# Engineering an antibody Fv against an HPt domain-containing protein

The target was an HPt domain-containing protein from *Fibrobacter intestinalis*, possibly just one domain of it. The binding site was mostly helical, mixing hydrophobic patches with acidic side chains.

Target sequence: MLSLLERFLNKFAADRSIYEQLVKSLAEKDAKGALAASHSLKGMTANLSMLKLSELFARQVAFFRTDRFEEASAMMPEIDDEFHRMIVLIEE

Starting Fv: VH: EVQLVESGGGLVQPGRSLTLSCGASGFTFSLNSMHWVRQAPGKGLEWVSGIAYRKGDTGYADSVKGRFIISRDNAKNSLYLHMRSLTAEDTALYYCAKDAFYYIRYSYLFAYWGQGTLVTVSS VL: QSVLTQPPSVSAAPGQKVAISCSGSTSKLRIRSISWYQQFPGTAPKLLLYDNNKRPSGIPDRFSGSKSGTSATLGITGLQTGDEAVYFCSTVSHRLKVALFGGGTKLTVL

The predicted pose of the binder on its target:
Amino acid sequence: MLSLLERFLNKFAADRSIYEQLVKSLAEKDAKGALAASHSLKGMTANLSMLKLSELFARQVAFFRTDRFEEASAMMPEIDDEFHRMIVLIEE
Amino acid sequence: EVQLVESGGGLVQPGRSLTLSCGASGFTFSLNSMHWVRQAPGKGLEWVSGIAYRKGDTGYADSVKGRFIISRDNAKNSLYLHMRSLTAEDTALYYCAKDAFYYIRYSYLFAYWGQGTLVTVSS
Amino acid sequence: QSVLTQPPSVSAAPGQKVAISCSGSTSKLRIRSISWYQQFPGTAPKLLLYDNNKRPSGIPDRFSGSKSGTSATLGITGLQTGDEAVYFCSTVSHRLKVALFGGGTKLTVL
């Protein structure tokens, strides 16, 4: 039986996989793929109570849905900062 | 195709300085974090330093802190390692390595490597 | 602080399987990801596995990874003479902004 920590780490690993998909889609200018990844990350981070990340992805999804790809991409430094902060907290 | 080409290695005397360069192509350099990894002859790998795509975000191995400075010039697609106070323990093949993902400050996944430039520190 | 220990060498016959261990001295390795690199003589290392068990594109599924507690394992099945190389594990601390490599394991295929 997996501990609560192990279950959380498994779900966070899945988040990192989708995050990899997001950054790949942005690099390829694939707006459809980027929207799908961002939307999935919004839900998954909310499920893990990472509410600031979930709010950032919700804003990014809104940009993608209104065809504002460059504005969605411009959010990535802020998203990177918060994702990194979460990784550091988990390592502690 | 991602290409990384290191240069600037050579034979230097202990106590001297040397600057290594890495020319990058085939990807958007300004969005990607970069690293130096070294390997002494017949020995294992040692991560030396990394620099994020974000300003002011660098990291160093304890063995080089205070002596080495990593820098980048995004306009020239170039990565640098400024090495001071060299000792025999710095003798190694120095690899330039690309971090795997855009937009991520450090994944420490060294997805692409150059062929290395040899630094020999000897009297 | 963090030390990654690998056996210096392992060997097995073609067609067999082998496991290469990578163990850490810190409990934080329960949380931190392990990656693996393959290095043939005279060439740069190649990323083989990351996030404990993920294969990059182009890596065959006979290469696999696992992690339990503070120990990780690289498994290779269907050994080929072309698998003869040195294999390094690696881990990171995002807080300390460092990466570490294990000492490497030389695989000999006899």
């Amino acid at each position: 039986m997996l501990s609560l920590l192990e279950r959380f780490l498994n779900k966070f690993a899945a988040d990192r996989s989708i995050y990899e998909q997001l950054v790949k889609s942005l690099a390829e200018k694939d707006a459809k793929g980027a929207l799908a990844a961002s939307h999935s990350l919004k839900g998954m981070t909310a499920n893990l109570s990472m509410l600031k990340l979930s709010e950032l992805f919700a804003r990014q999804v809104a940009f993608f849905r209104t065809d504002r790809f460059e504005e969605a991409s411009a959010m990535m430094p802020e998203i990177d900062d918060e994702f990194h902060r979460m990784i550091v907290l988990i390592e502690e | 195709e991602v290409q990384l080409v290191e240069s600037g290695g050579g034979l230097v005397q202990p106590g001297r300085s040397l600057t290594l360069s890495c020319g990058a192509s085939g990807f958007t350099f300004s969005l990607n974090s970069m690293h130096w990894v070294r390997q002494a002859p017949g020995k294992g790998l040692e991560w030396v330093s990394g620099i994020a795509y974000r300003k002011g975000d660098t990291g160093y191995a304890d063995s080089v802190k205070g002596r080495f400075i990593i820098s980048r010039d995004n306009a020239k697609n170039s990565l640098y390692l400024h090495m001071r106070s060299l000792t025999a323990e710095d003798t190694a093949l120095y690899y330039c390595a690309k971090d795997a993902f855009y937009y991520i400050r450090y994944s420490y996944l060294f997805a692409y490597w150059g062929q290395g430039t040899l630094v020999t520190v000897s009297s | 602080q963090s030390v990654l220990t690998q056996p210096p060498s392992v060997s097995a016959a073609p067609g067999q399987k082998v496991a290469i261990s990578c163990s850490g001295s810190t409990s934080k390795l329960r949380i931190r990801s392990i990656s693996w690199y393959q290095q043939f003589p005279g060439t740069a290392p190649k990323l083989l596995l990351y996030d404990n068990n993920k294969r990059p594109s182009g890596i065959p599924d006979r290469f696999s990874g696992s992690k339990s507690g503070t120990s990780a394992t690289l498994g290779i099945t269907g050994l080929q003479t072309g698998d003869e190389a040195v294999y390094f594990c690696s881990t990171v601390s995002h807080r300390l902004k460092v990466a570490l490599f294990g000492g490497g394991t030389k695989l000999t295929v006899l």

All structures and binding effects described here were computed, not measured. The prefixes H: and L: mark the binder's heavy and light chains, and target residues have no prefix. Numbering is sequential along each chain. Each mutant was made from, and compared with, the best design so far, called the template.

## 1. L:S93H and L:H94K

In CDR-L3, L:S93 grazed E91, while L:H94 packed against I87 and E91 and made a backbone hydrogen bond with E91. Predicted binding was about the same, so the template stayed. L:H93 found no steady partner and L:K94 kept only I87. Gains elsewhere, including an L:R95 salt bridge to E92, may have compensated.

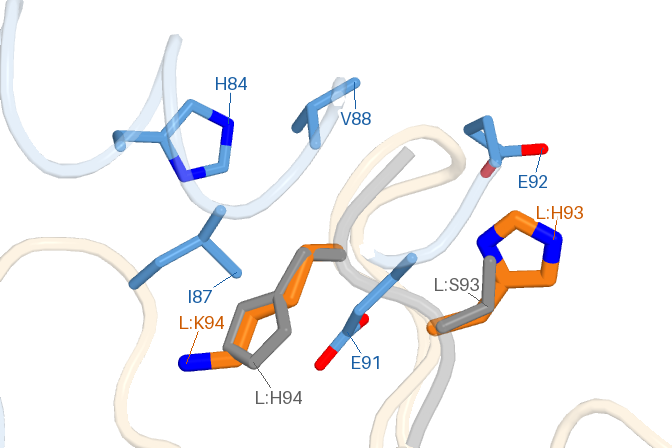
L:S93H and L:H94K near I87 and E91, with old side chains gray, new ones orange and target residues blue. Here and below, any dashes link polar atoms that lie close in one sampled model; the text counts only contacts that most of the models share.

## 2. L:I31V and L:R95K

L:I31 in CDR-L1 touched L9 and I90. L:R95 in CDR-L3 lay against V88 and E92, with a backbone hydrogen bond to E91. The mutant was predicted to bind better and became the template. L:V31 touched L9 and E91, while L:K95 kept the packing but lost the hydrogen bond. These contacts did not readily explain the gain.

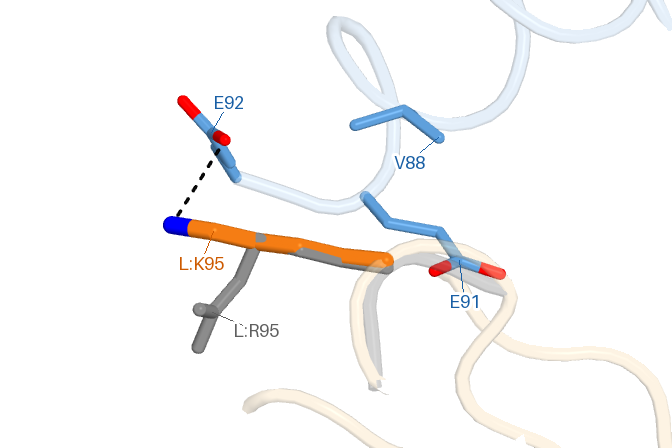
L:R95K beside V88, E91 and E92.

## 3. H:R105S and L:K97R

H:R105 in CDR-H3 formed salt bridges with D80 and D81 and rested on H84, whereas L:K97 in CDR-L3 had no steady contact. The pair was predicted to boost binding and was carried forward. H:S105 hydrogen-bonded to D80 through both backbone and side chain, and L:R97 bonded to H84. The smaller serine may have made room for H:Y106, which gained packing against D80 and F83.

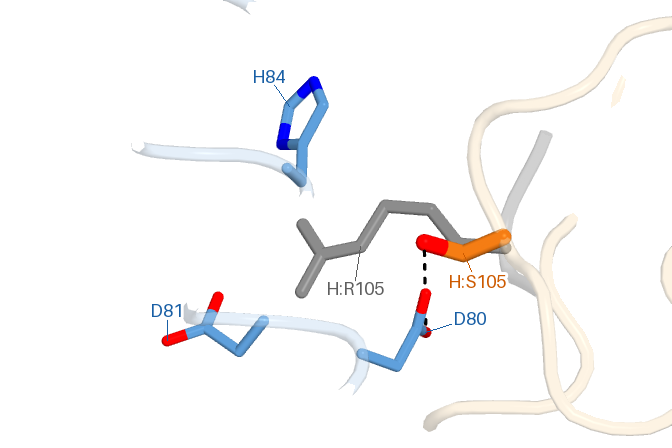
H:R105S with D80, D81 and H84.

## 4. H:F101L and H:Y106R

Within CDR-H3, H:F101 lay against E20, and H:Y106 spanned D80, F83, H84 and I87. This mutant greatly underperformed in silico and was discarded. H:L101 touched E20 and V23, but H:R106 engaged only H84. Arginine probably covered the partly hydrophobic patch less well than an aromatic ring.

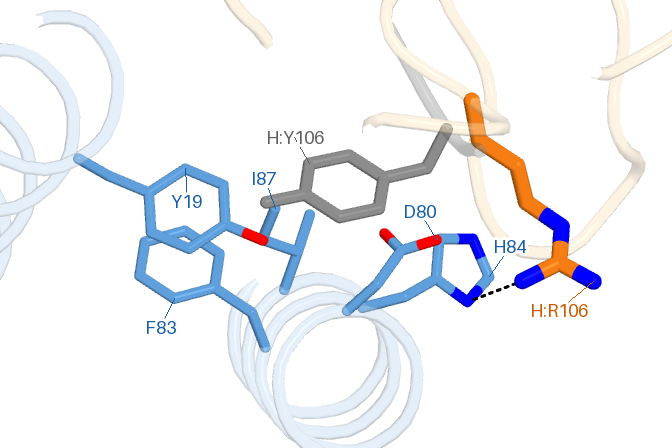
H:Y106R among D80, F83, H84 and I87.

## 5. H:I104P and L:D51Y

H:I104 in CDR-H3 packed against Y19 and V23. L:D51 in CDR-L2 formed a salt bridge with R16 but sat near the like-charged E20. Binding was predicted to be far weaker, and the template stayed. L:Y51 reached D15, R16 and E20, while H:P104 merely brushed D80. Losing the hydrophobic packing and salt bridge likely outweighed the tyrosine's contacts.

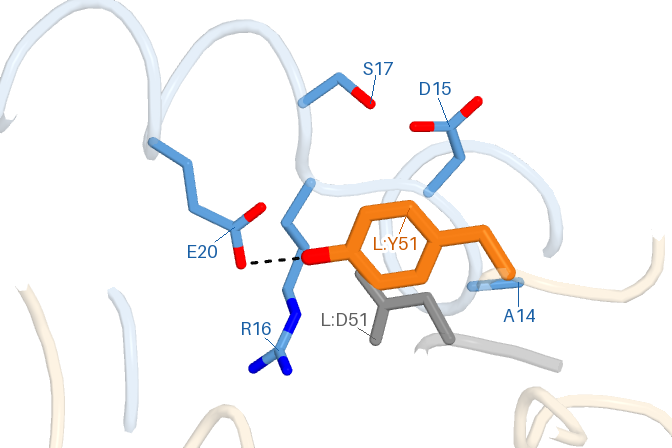
L:D51Y near D15, R16 and E20.

## 6. H:Y102H and H:I104N

In CDR-H3, H:Y102 rested on A27, and H:I104 on Y19 and V23. The mutant was predicted to bind worse and was dropped. Both new side chains made only glancing contact. Polar asparagine was plausibly a poor match for the surface that isoleucine had covered.

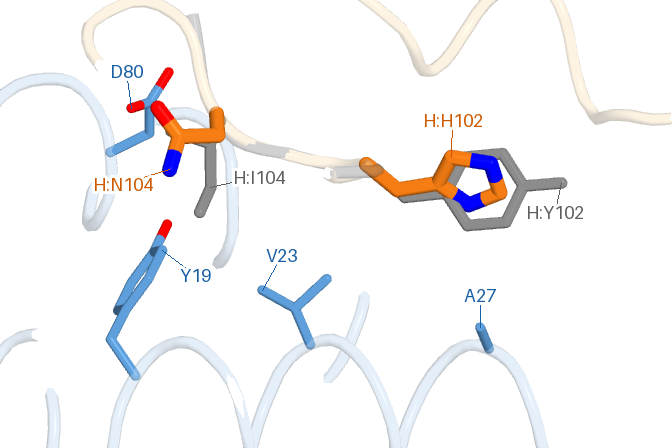
H:Y102H and H:I104N with Y19, V23, A27 and D80.

## 7. H:Y53V and H:F101W

H:Y53 in CDR-H2 packed against D80 and hydrogen-bonded to it, while H:F101 touched E20. Together the substitutions were predicted to diminish binding sharply, and neither was kept. H:V53 had no steady contact. H:W101 still met E20, but L:K54 lost its hydrogen bond to S17. Either loss could have contributed.

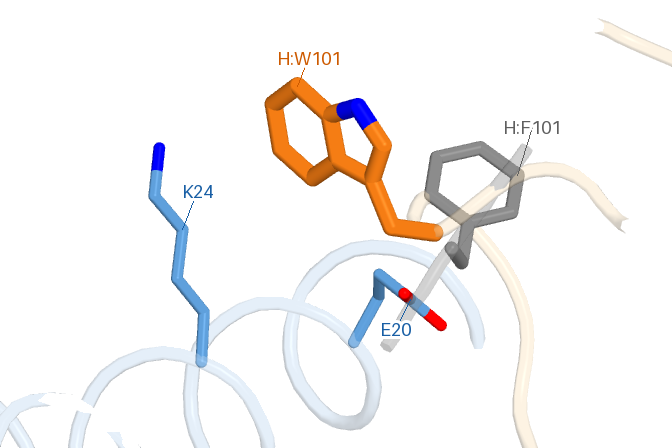
H:F101W near E20 and K24, with the old binder superimposed on the new pose.

## 8. H:R54H and H:K55R

In CDR-H2, H:R54 touched P77 and formed salt bridges with D80 and D81, while H:K55 had no steady partner. The mutant outperformed the template in silico and replaced it. H:H54 kept P77 and hydrogen-bonded to both aspartates, and H:R55 took over the D81 salt bridge. Sharing this acidic patch between two residues may have helped, although H:Y53 lost its bond to D80.

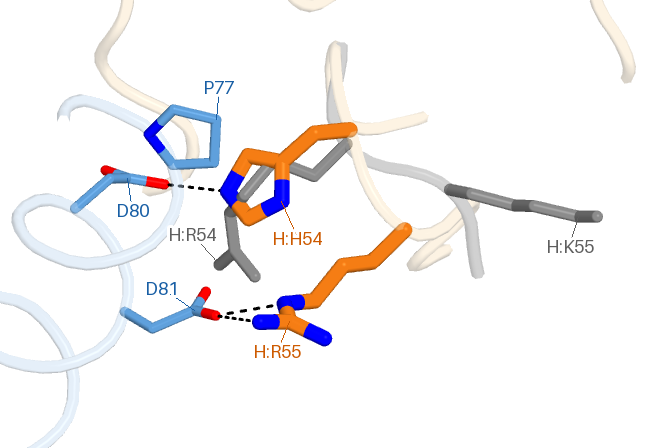
H:R54H and H:K55R beside P77, D80 and D81.

## 9. H:Y102W and L:V92T

H:Y102 lay on A27, and L:V92 in CDR-L3 scarcely reached E91. Predicted binding hardly moved, and the template was retained. Both replacements reproduced the old contacts, suggesting that the larger ring and added hydroxyl found little more to engage.

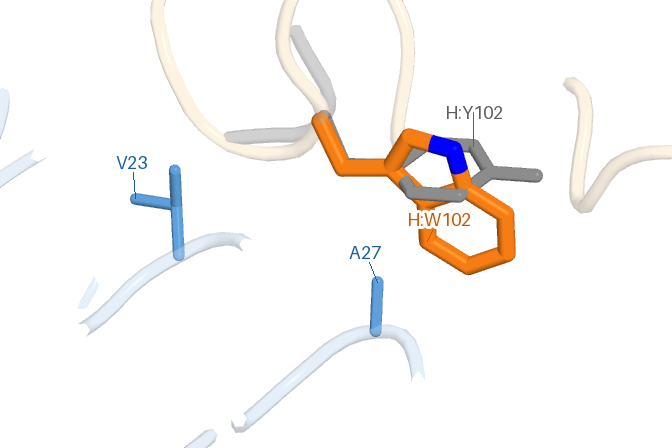
H:Y102W near V23 and A27.

## 10. H:Y53F and H:Y106R

H:Y53 now only skimmed M76, P77 and D80, while H:Y106 covered D80, F83, H84 and I87. Predicted to bind more weakly, the mutant was set aside. H:F53 packed against P77 and D80, but H:R106 again held only H84. Lost aromatic packing was a likely cause.

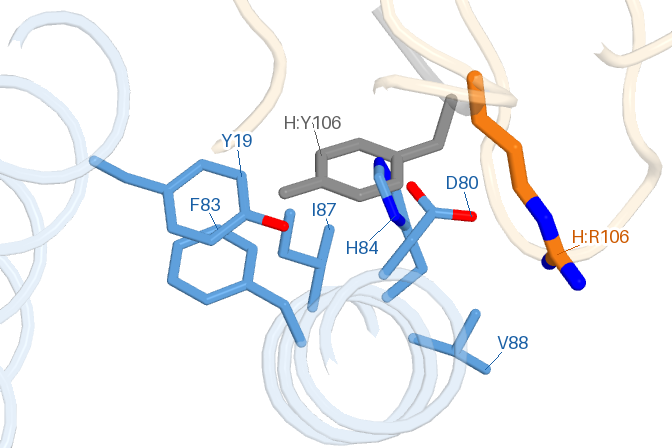
H:Y106R facing D80, F83, H84 and I87.

## 11. H:R55Y and H:Y102A

H:R55 formed a salt bridge with D81, and H:Y102 touched A27. The mutant performed comparably in silico and was not adopted. H:Y55 packed against P77 instead, and H:A102 made little contact. Neither old side chain seemed essential, though gains elsewhere, including an L:D51 salt bridge to R16, may have masked a cost.

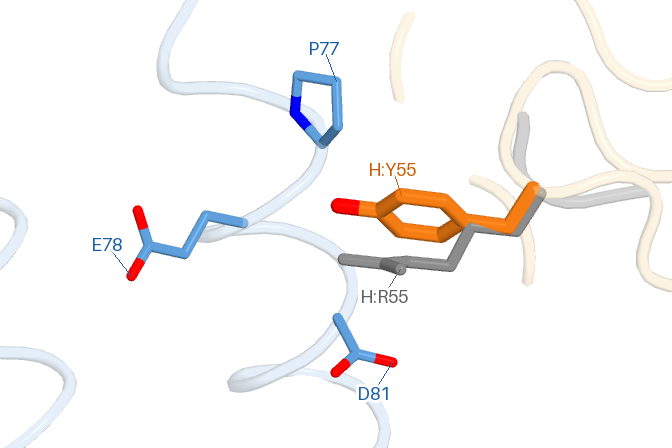
H:R55Y with P77, E78 and D81.

## 12. H:Y106W and L:K28N

H:Y106 occupied the patch around F83, and L:K28 in CDR-L1 formed a salt bridge with E92. Binding was predicted to be similar, leaving the template in place. H:W106 kept F83, H84 and I87, reached R16 and Y19, and hydrogen-bonded to D80. L:N28 only grazed E91. The larger aromatic appeared to be tolerated, perhaps offsetting the lost bridge.

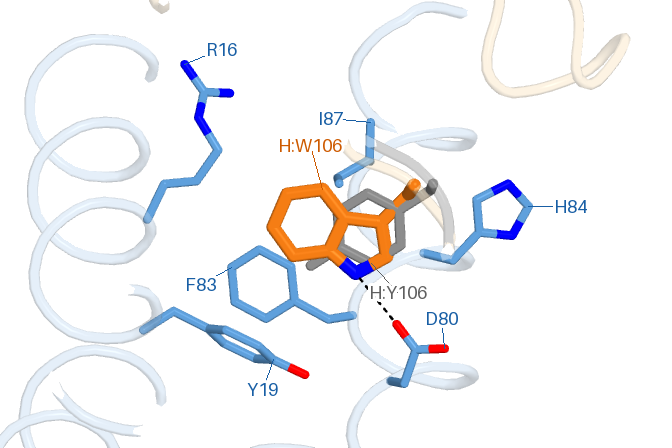
H:Y106W among R16, Y19, D80, F83, H84 and I87.

## 13. H:I104L and H:Y106R

H:I104 contacted Y19 and V23, and H:Y106 contacted D80, F83, H84 and I87. This combination was predicted to bind far worse and was rejected. H:L104 preserved both contacts, but H:R106 retained only H84, and framework residue L:Y50 lost its hold on E20. Arginine was the likelier cause, though leucine's different shape may have added to the cost.

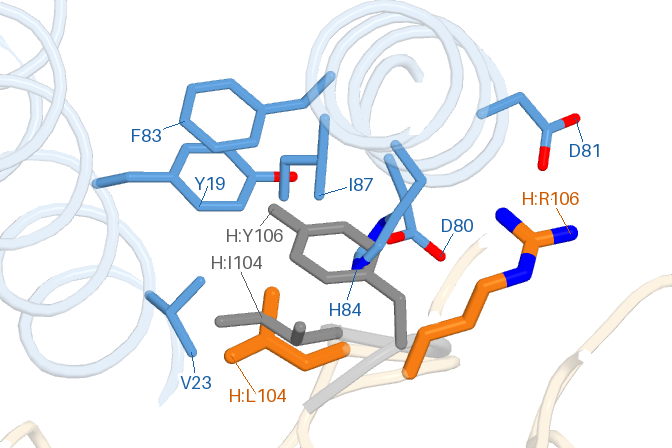
H:I104L and H:Y106R near Y19, V23, F83 and H84.

## 14. H:Y53L and L:K54H

H:Y53 lightly touched M76, P77 and D80. L:K54 in CDR-L2 hydrogen-bonded to S17 and formed a salt bridge with E20. The mutant underperformed by a wide margin in silico and was abandoned. H:L53 just brushed D80, and L:H54 had no steady contact. Histidine, shorter and mostly neutral, probably could not replace lysine's reach and charge.

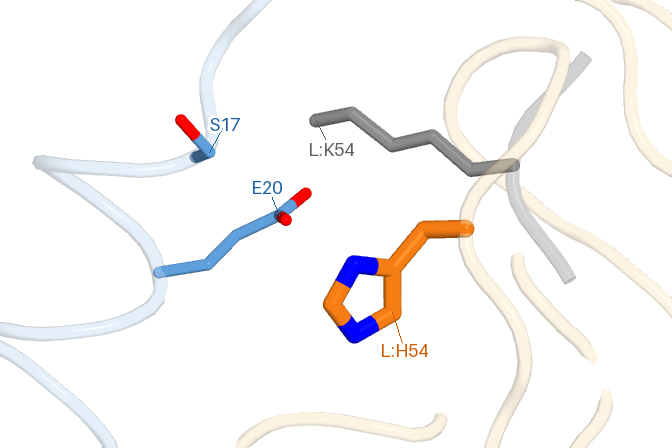
L:K54H beside S17 and E20.

## 15. H:F101P and L:R32D

H:F101 packed against E20, and L:R32 in CDR-L1 formed a salt bridge with E91. The substitutions were predicted to diminish binding greatly and were not kept. The complex could not be modelled reliably, so the new contacts were unknown. Proline might have distorted CDR-H3, or aspartate might have repelled E91.

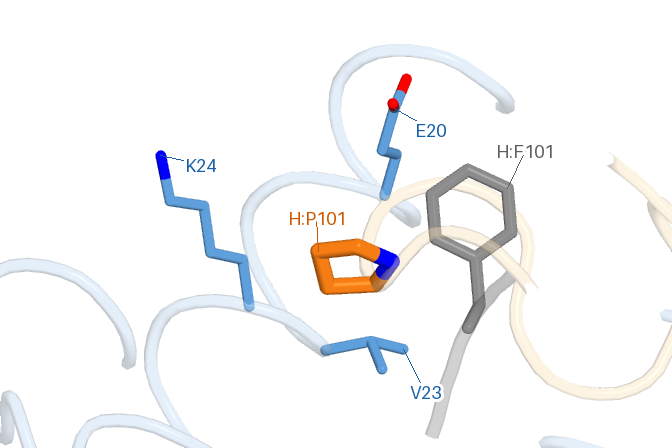
H:F101P with E20, V23 and K24.

## 16. H:F101L and L:V92A

H:F101 rested on E20, while L:V92 grazed E91. The mutant was predicted to bind worse, so the template stood. Both replacements kept those contacts, but L:Y50 lost E20 and L:K54 lost its bond to S17. Phenylalanine may have helped position these light-chain residues, since the S17 bond also vanished in mutants 4 and 7.

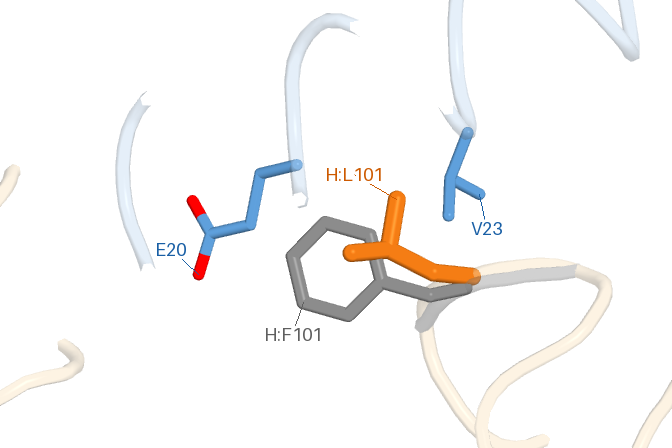
H:F101L near E20 and V23.

## The final design and what the target favored

Mutant 8 was the best overall, predicted to bind far more tightly than the starting Fv, with a confidently modelled interface. It carried H:R54H, H:K55R, H:R105S, L:I31V, L:R95K and L:K97R.

Final Fv: VH: EVQLVESGGGLVQPGRSLTLSCGASGFTFSLNSMHWVRQAPGKGLEWVSGIAYHRGDTGYADSVKGRFIISRDNAKNSLYLHMRSLTAEDTALYYCAKDAFYYISYSYLFAYWGQGTLVTVSS VL: QSVLTQPPSVSAAPGQKVAISCSGSTSKLRVRSISWYQQFPGTAPKLLLYDNNKRPSGIPDRFSGSKSGTSATLGITGLQTGDEAVYFCSTVSHKLRVALFGGGTKLTVL

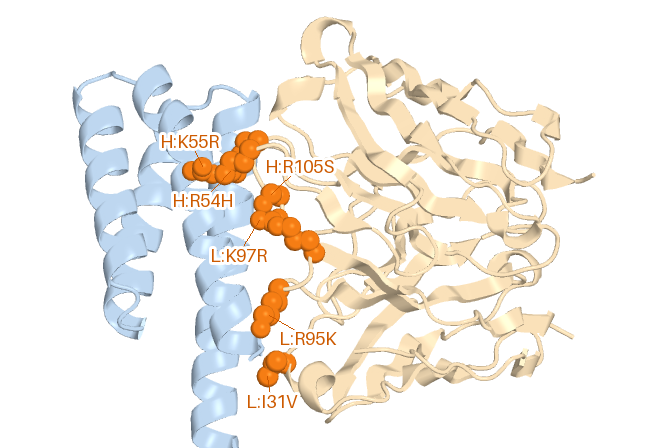
The final complex, with the target pale blue, the binder pale orange and substituted side chains as orange spheres.

Because substitutions came in pairs, preferences at single positions remained inferences. The predictions favored a hydrophobic CDR-H3 core: phenylalanine at H:101, isoleucine at H:104 against Y19 and V23, and tyrosine or tryptophan at H:106 over F83, H84 and I87. H:Y103 packed against V23, L26 and M76 but was never varied, while H:102 tolerated both large and small residues.

Around that core, they favored hydrogen-bonding side chains at H:54 and H:105 for D80, arginine at L:97 for H84, and positive charges at L:54 and L:32 facing E20 and E91. Valine at L:31 and lysine at L:95 were favored together. The predictions argued against arginine at H:106, proline in the core, an acid at L:32, and replacing H:Y53 or L:K54. Although the site was acidic, positive charge appeared useful only where it preserved the hydrophobic packing.